The target is a nuclear transport factor 2 family protein from the Bacteroidota/Chlorobiota group, possibly a single domain of it.

Target sequence: MQIDNLKIAQQYYEGWETSNKELLNVSPELKFTSPDGNFSGAKDFFDQCWQFSGVKFQNKIFLSGGENVCVKYNFPLPDGTAKPMVEWLTVKEGTITEIQVFYDKN

The starting design, an 81-residue minibinder: MTEEQKEAIYDYALYIYRAYENGKAQKGLEGLDKGFARWVLKQAEEAYEAIKKEFKDDKEKLEFVRKYYEELKKDLEKVLQ

In silico complex, binder last:
Amino acid sequence: MQIDNLKIAQQYYEGWETSNKELLNVSPELKFTSPDGNFSGAKDFFDQCWQFSGVKFQNKIFLSGGENVCVKYNFPLPDGTAKPMVEWLTVKEGTITEIQVFYDKN
Amino acid sequence: MTEEQKEAIYDYALYIYRAYENGKAQKGLEGLDKGFARWVLKQAEEAYEAIKKEFKDDKEKLEFVRKYYEELKKDLEKVLQ
């Protein structure tokens, strides 16, 4: 169970990096929140966000327990530096049902 | 600036171009979300400024990014009217 949720999360980020939607195992009722925007439902999420696919998430670190996977990574910036990001994924029955994104807007 | 950091600057510029092409492939130029279009244009501008600063002696990379930015800017300014 624990390995399965970690695998689900790892495939989610691989899907973003390779522009492969098949790797994103998200619920049709996905709830997504972030400092800059919220989405309700997988259709809305993909309609709004999928064009951002192809990014390379730097130095991903995964911590998992129960239904939760927390991921820390660095998001690349134009000046060659990177911004730390934290995402909290809730995984139920092999499907990501909620994603909360945390970063410092400063 | 390290060579790794310079490579990251160039890689980011290429990612922005790929994201732009993905958006166009998904939705068409006229169908792009305004938020995405504004973000891509801003990122492309910042990436080009970084390229001009750090790659001034690499004419091939500089010219490639300049052409890409100018075409992207022309297209997106029309979308964002």

The target's site has two parts. One runs from helical Asp47, Trp50, Gln51 and Phe52 into a loop of Ser53, Gly54 and Val55. The other spans Phe75 to Thr81, where Pro78 and Asp79 form a loop between strands. The binder faces them with its first two helices.

All structures and effects on binding described here come from a prediction model, with none measured in a laboratory. Each candidate changes the binder and is compared with the current lead, initially the starting design.

## Positions 1 and 33

What follows from changing methionine 1 to arginine and aspartate 33 to histidine? The pair is predicted to be harmless but no help, and is not kept. Binder residue 1 only grazes target Asp79 either way. In a binder loop, His33 hydrogen-bonds to target Asp47 and rests on Gln48, yet these closer contacts bring no net gain.

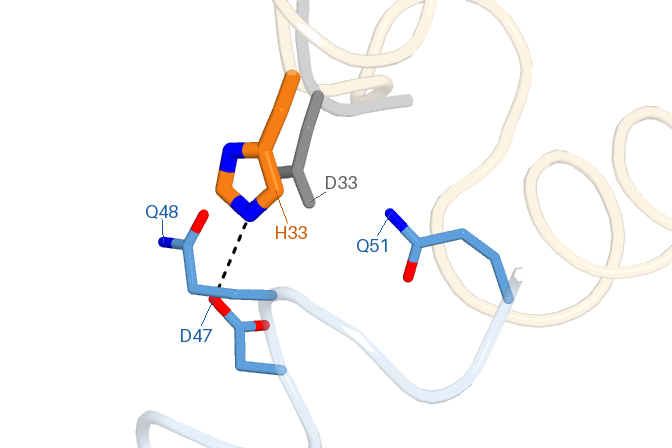
Aspartate 33 to histidine near target Asp47, Gln48 and Gln51, with the old side chain gray, the new one orange and target residues blue. Dashes in these pictures mark polar contacts in a single prediction; the discussion ignores those that don't recur across predictions.

## Positions 12 and 26

How does the binder fare with tyrosine 12 to phenylalanine and glutamine 26 to lysine? Predicted binding is far weaker, and both are dropped. In the lead's first helix, Tyr12 lies against target Pro76, Leu77 and Pro78, while Gln26 skims Trp50 and Gln51. The candidate cannot be placed reliably, so either the missing hydroxyl or the added charge could be responsible.

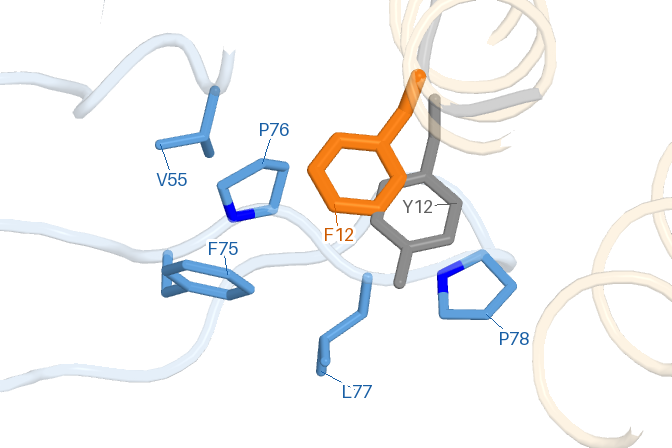
Tyrosine 12 to phenylalanine, overlaid on the earlier pose beside target Pro76, Leu77 and Pro78.

## Positions 8 and 43

What about alanine 8 to histidine with glutamine 43 to valine? The predicted effect is strongly negative, so the lead stands. Binder Ala8 sits against target Gly80, and binder Gln43 brushes Pro78. No dependable pose emerges; histidine may crowd the glycine, or valine may unsettle the second helix.

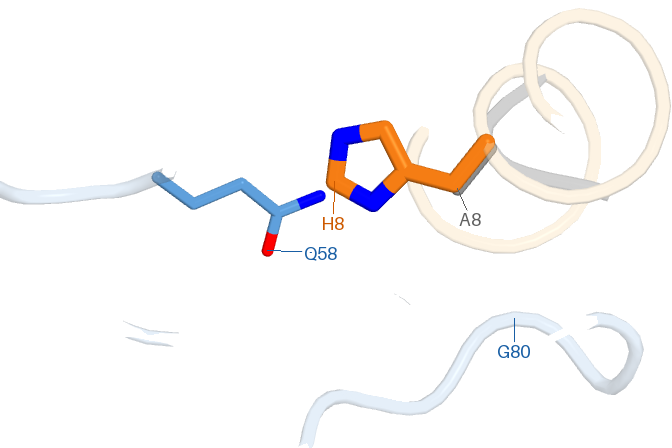
Alanine 8 to histidine near target Gln58 and Gly80.

## Positions 15 and 26

What do tyrosine 15 to phenylalanine and glutamine 26 to leucine do? Predicted binding is about the same, and neither is retained. Binder residue 15 gives up its hydrogen bond to the target's Phe52 backbone and instead packs against Phe52, Val55 and Phe75. Binder Leu26 settles onto target Trp50 and Gln51. Added nonpolar contact may offset the lost bond.

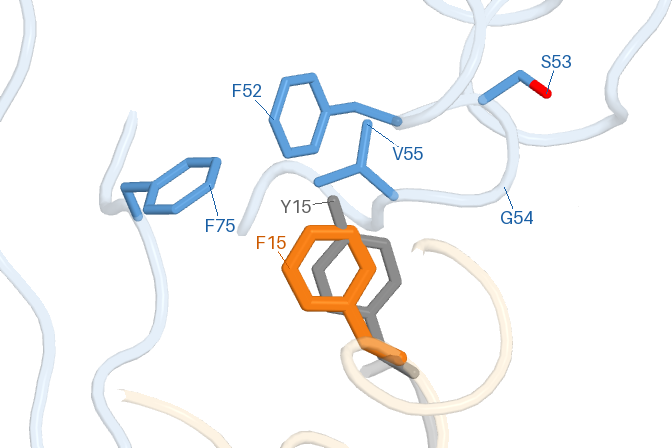
Tyrosine 15 to phenylalanine among target Phe52, Val55 and Phe75.

## Positions 5 and 19

How do glutamine 5 to aspartate and alanine 19 to leucine compare? The modelled interface neither improves nor deteriorates appreciably, so the lead is unchanged. Binder Leu19 reaches target Phe52, a natural hydrophobic partner, while Asp5 stays peripheral. However, binder Ala8 leaves target Gly80, and binder Asn22 and Lys27 lose backbone hydrogen bonds to the target, perhaps cancelling the gain.

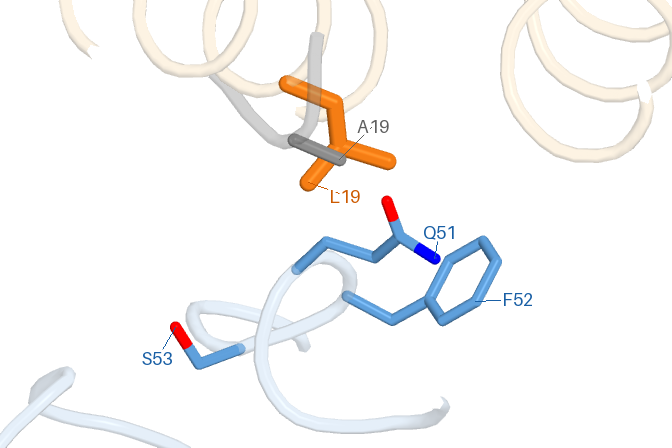
Alanine 19 to leucine beside target Gln51, Phe52 and Ser53.

## Positions 15 and 36

What if tyrosine 15 to phenylalanine comes with phenylalanine 36 to tryptophan? This candidate is less likely to bind, by the model, and is set aside. The lead's Phe36 packs from the second helix onto target Gln51 and Phe52. The new pose is uncertain, but since binder Phe15 is tolerated with another partner, suspicion falls on the bulkier tryptophan.

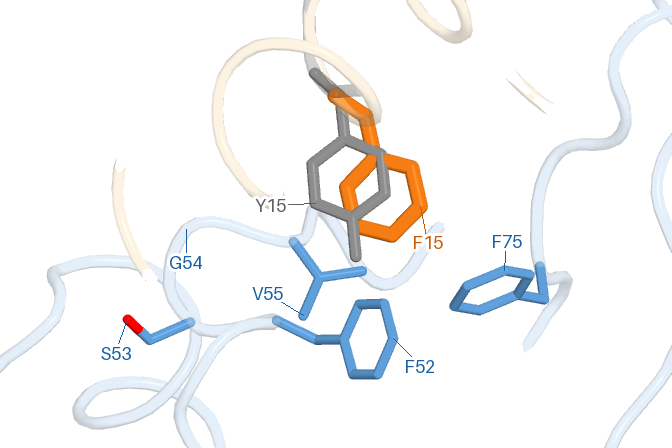
Tyrosine 15 to phenylalanine near target Phe52, Gly54 and Val55.

## Positions 33 and 50

What comes of aspartate 33 to serine and alanine 50 to phenylalanine? Predicted binding is stronger, and this becomes the current lead. In the binder's second helix, Ala50 hardly reaches target Pro78, whereas Phe50 covers Pro78 and Asp79. Aromatic rings pack well on proline, a plausible source of the gain. Binder Ser33 makes no lasting contact, though removing a charge may also contribute. Binder Asn22 gains a hydrogen bond to the target's Gln51 backbone.

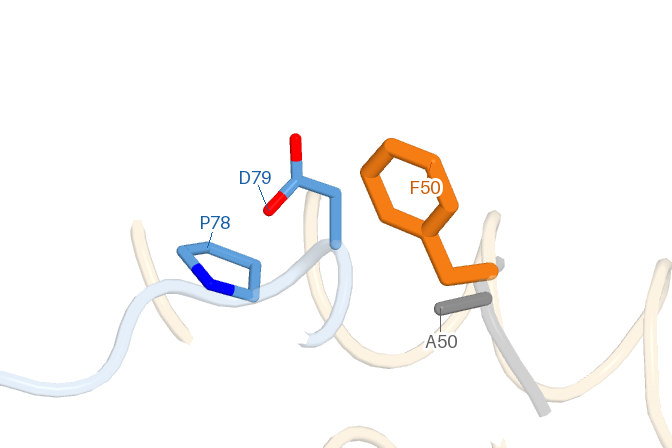
Alanine 50 to phenylalanine beside target Pro78 and Asp79.

## Positions 22 and 26

What happens with asparagine 22 to serine and glutamine 26 to asparagine? The pair is predicted to be very harmful and is discarded. The lead's Asn22 both hydrogen-bonds to and packs against target Gln51, with binder Gln26 a helical turn away. Both replacements are shorter and may fall short of the target, though no trustworthy pose confirms this.

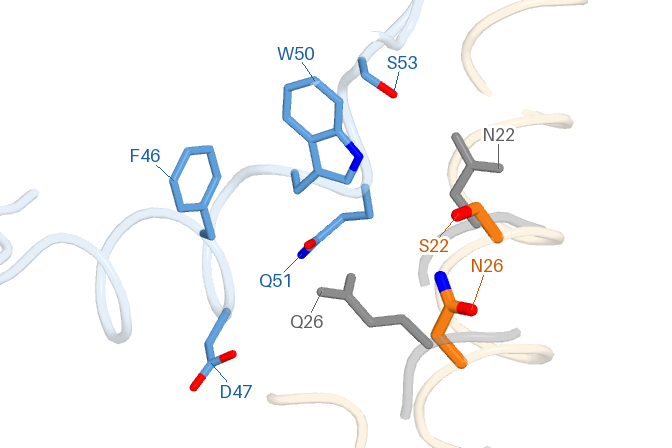
Asparagine 22 to serine and glutamine 26 to asparagine, overlaid on the earlier pose near target Trp50, Gln51 and Ser53.

## Positions 5 and 9

How does the model treat glutamine 5 to tyrosine with isoleucine 9 to glutamine? The modelled interface deteriorates sharply, and neither change survives. Early in the lead's first helix, Gln5 hydrogen-bonds to the target's Asp79 backbone and Ile9 packs against that residue. The candidate's placement is unresolved, but exchanging these polar and hydrophobic side chains may spoil the fit around that loop.

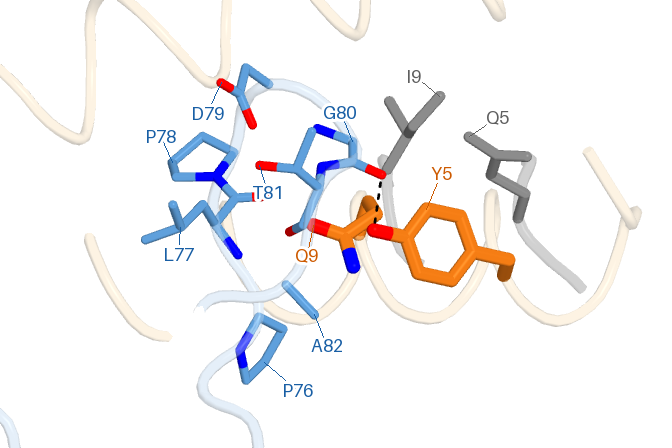
Glutamine 5 to tyrosine and isoleucine 9 to glutamine near target Asp79, Gly80 and Thr81.

## Positions 47 and 54

What is the effect of alanine 47 to serine and glutamate 54 to phenylalanine? The predicted effect is positive, making this the current lead. Both lie in the binder's second helix. Residue 47 only brushes target Pro78 before and after, and residue 54 never holds a contact with the target. The contacts do not explain the gain.

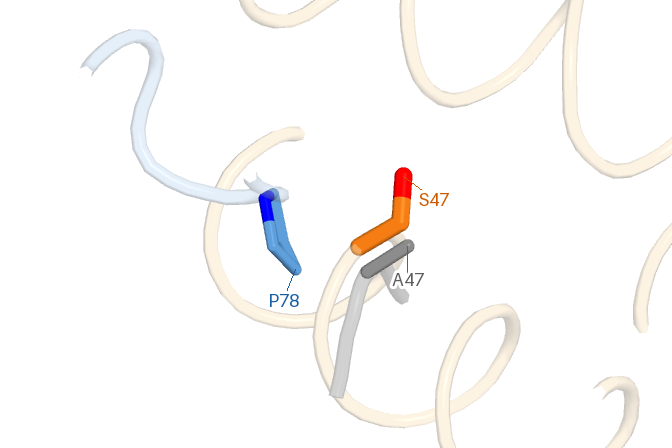
Alanine 47 to serine near target Pro78.

## Positions 13 and 68

What do alanine 13 to leucine and tyrosine 68 to lysine bring? They are predicted to be harmless, without benefit, and are not adopted. These positions, in the binder's first and third helices, stay off the target. Elsewhere, binder Tyr15 loses its backbone hydrogen bond to target Phe52 but meets Phe75, and binder Ala19 meets Phe52, apparently an even trade.

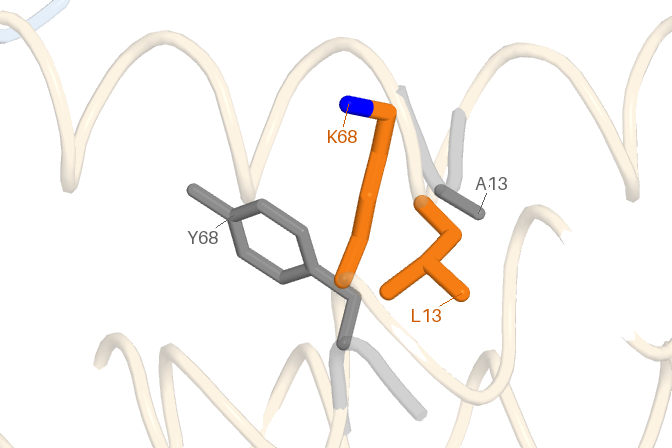
Alanine 13 to leucine and tyrosine 68 to lysine, with no target residue close enough to show.

## Positions 13 and 55

And alanine 13 to leucine with phenylalanine 55 to tyrosine? Predicted binding is weaker, so the lead stays. Neither position steadily touches the target, leaving the loss unexplained by contacts. Binder Leu13 is tolerated in the previous pairing, which points tentatively to the new hydroxyl in the binder's loop.

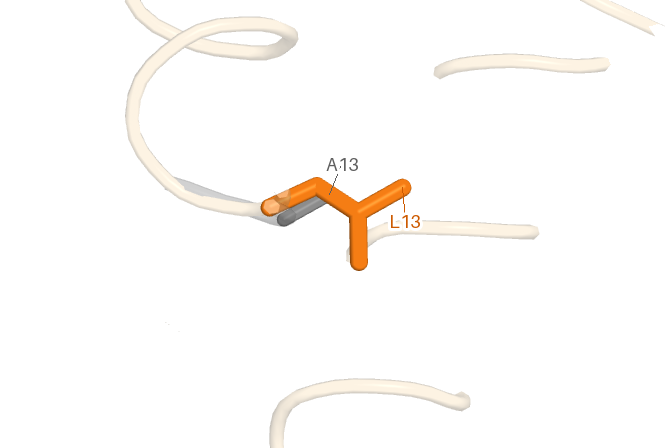
Alanine 13 to leucine, with no target residue within drawing range.

## Positions 12 and 33

Where do tyrosine 12 to phenylalanine and serine 33 to glycine leave the design? It is much less likely to bind, by the model, and is passed over. Binder Phe12 keeps the packing on target Pro76 through Pro78, and Gly33 stays clear, but binder Asn22 loses its bond to the target's Gln51 backbone. Both Phe12 candidates fare badly, suggesting the hydroxyl matters, although glycine could also loosen the binder's loop.

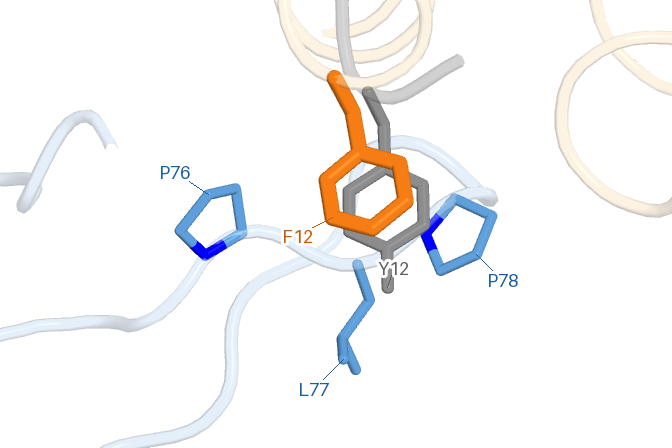
Tyrosine 12 to phenylalanine against target Pro76, Leu77 and Pro78.

## Positions 16 and 19

What results from isoleucine 16 to valine and alanine 19 to isoleucine? The pair is predicted to be helpful and becomes the current lead. Where binder Ala19 only skims target Gln51, Ile19 packs against Phe52, and binder Gln26 gains a hydrogen bond to the target's Gln51 backbone. Binder Val16 stays off the target. Covering Phe52 probably helps, but the earlier leucine reaches it without net benefit, so side-chain shape or the accompanying change may matter.

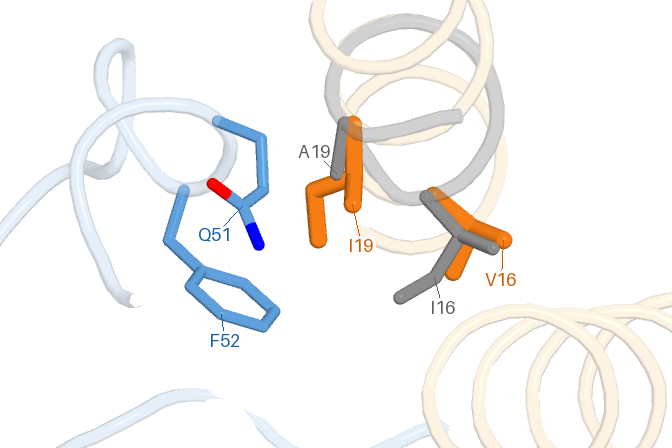
Alanine 19 to isoleucine and isoleucine 16 to valine near target Gln51 and Phe52.

## Positions 15 and 50

How do tyrosine 15 to arginine and phenylalanine 50 to tyrosine perform? Predicted binding is much weaker, and both are rejected. Binder Arg15 lacks the hydrogen bond to target Phe52 and lies against Val55 and Lys56, near a like charge. Binder Asn22 also lets go of target Gln51. Binder Tyr50 still covers target Pro78 and Asp79, so position 15 seems the likelier cause.

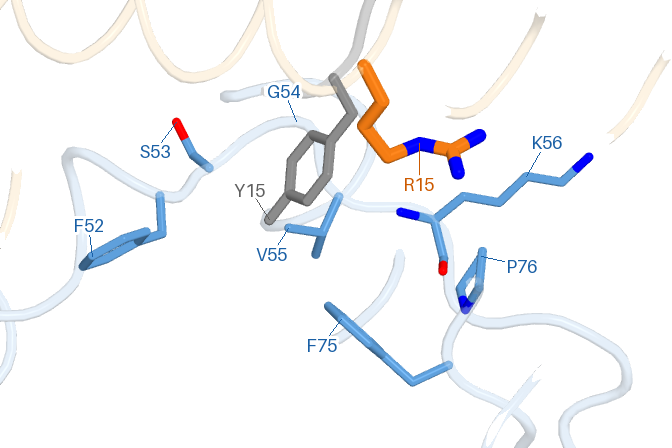
Tyrosine 15 to arginine near target Phe52, Val55 and Lys56.

## Positions 47 and 50

What about serine 47 to aspartate with phenylalanine 50 to histidine? The modelled interface deteriorates, and the lead holds. Binder His50 keeps contact with target Pro78 and Asp79, and the new aspartate just grazes Pro78, while binder Gln26 loses its bond to target Gln51. A more polar ring may suit proline less well, or the added acid may repel target Asp79.

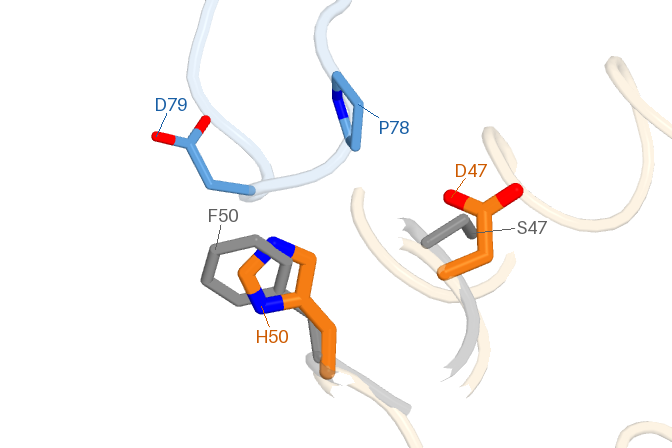
Phenylalanine 50 to histidine and serine 47 to aspartate beside target Pro78 and Asp79.

## Positions 18 and 43

What follows from arginine 18 to glutamine and glutamine 43 to lysine? The predicted effect is heavily negative, so neither is carried forward. Binder Arg18 rests on target Gly54, but Gln18 does not, and Lys43 loses the light touch on target Pro78. Binder Tyr15 also loses its hold on target Phe52 and Gly54, despite new contacts from binder Gln26 and Lys27. Arginine's reach may help seat the first helix.

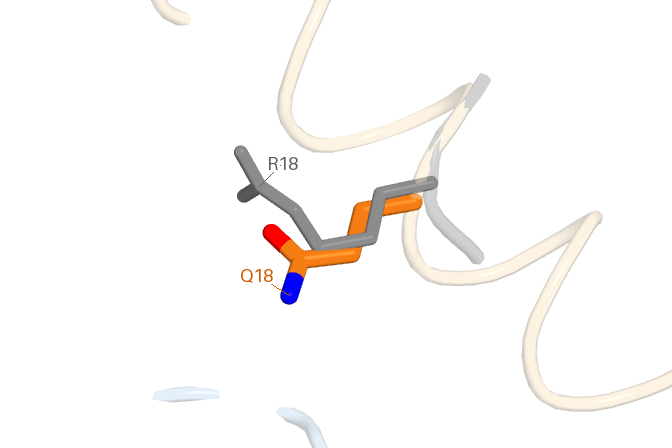
Arginine 18 to glutamine, with the old binder overlaid on the new pose and no target residue close enough to show.

## Positions 8 and 19

How does the design respond to alanine 8 to valine and isoleucine 19 to lysine? The changes are predicted to be severely harmful and are left behind. With no credible pose, the reasons are inferred: valine may crowd target Gly80, as histidine might, and lysine puts a charge where the lead has hydrophobic packing on target Phe52.

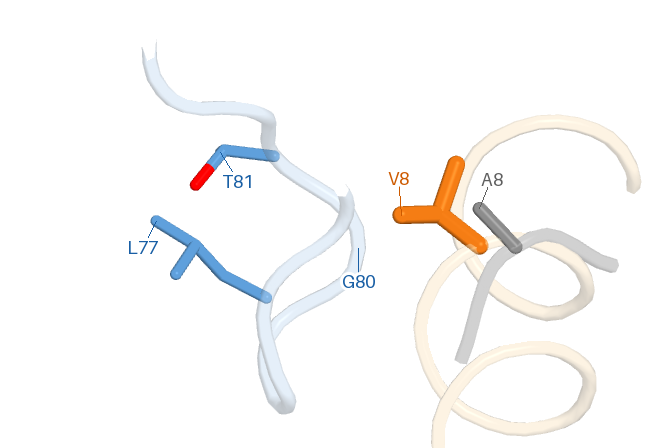
Alanine 8 to valine, overlaid on the earlier pose near target Leu77, Gly80 and Thr81.

## Positions 15 and 47

What do tyrosine 15 to glutamine and serine 47 to glycine produce? The candidate is far less likely to bind, by the model, and the lead remains. Binder Gln15 only skims target Val55, Lys56 and Pro76, and binder Asn22 and Lys27 lose their bonds to target Gln51 and Asp47. As with arginine, losing the ring seems costly, though binder Gly47, still grazing target Pro78, may also weaken its helix.

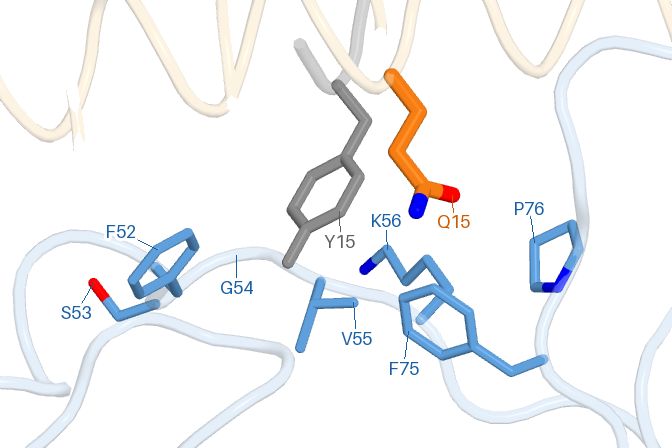
Tyrosine 15 to glutamine near target Val55, Lys56 and Pro76.

## The resulting design

The best design overall carries isoleucine 16 to valine, alanine 19 to isoleucine, aspartate 33 to serine, alanine 47 to serine, alanine 50 to phenylalanine and glutamate 54 to phenylalanine. Its predicted binding is far stronger than the starting design's, and its interface is modelled with confidence.

Final sequence: MTEEQKEAIYDYALYVYRIYENGKAQKGLEGLSKGFARWVLKQAEESYEFIKKFFKDDKEKLEFVRKYYEELKKDLEKVLQ

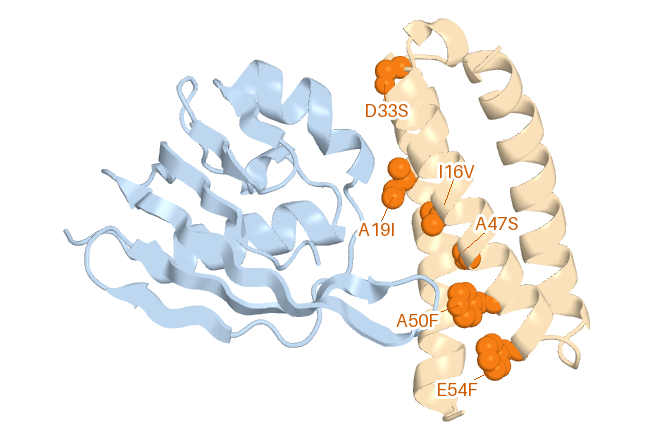
The whole final complex, with the target pale blue, the binder pale orange and side chains that differ from the start as orange spheres.

## What this target wants

Every change is tested in a pair, so single-position preferences are inferences. Around target Phe52, the predictions favor hydrophobic cover from binder Ile19, Phe36 and Trp39, with an aromatic ring at binder position 15. They also favor keeping binder Asn22, Gln26 and Lys27, which hydrogen-bond to the target's backbone at Asp47, Gln51 and Ser53, and Arg18 against target Gly54.

Around target Pro78, the predictions favor tyrosine at binder position 12 and phenylalanine at 50, with binder Glu46 alongside. Binder Gln5 and Ile9 meet target Asp79, and a small alanine at binder position 8 suits target Gly80.

The predictions argue against enlarging binder residues 8 or 36, removing the hydroxyl at 12 or the ring at 15, placing a charge at 19, and shortening the polar side chains at 18, 22 and 26.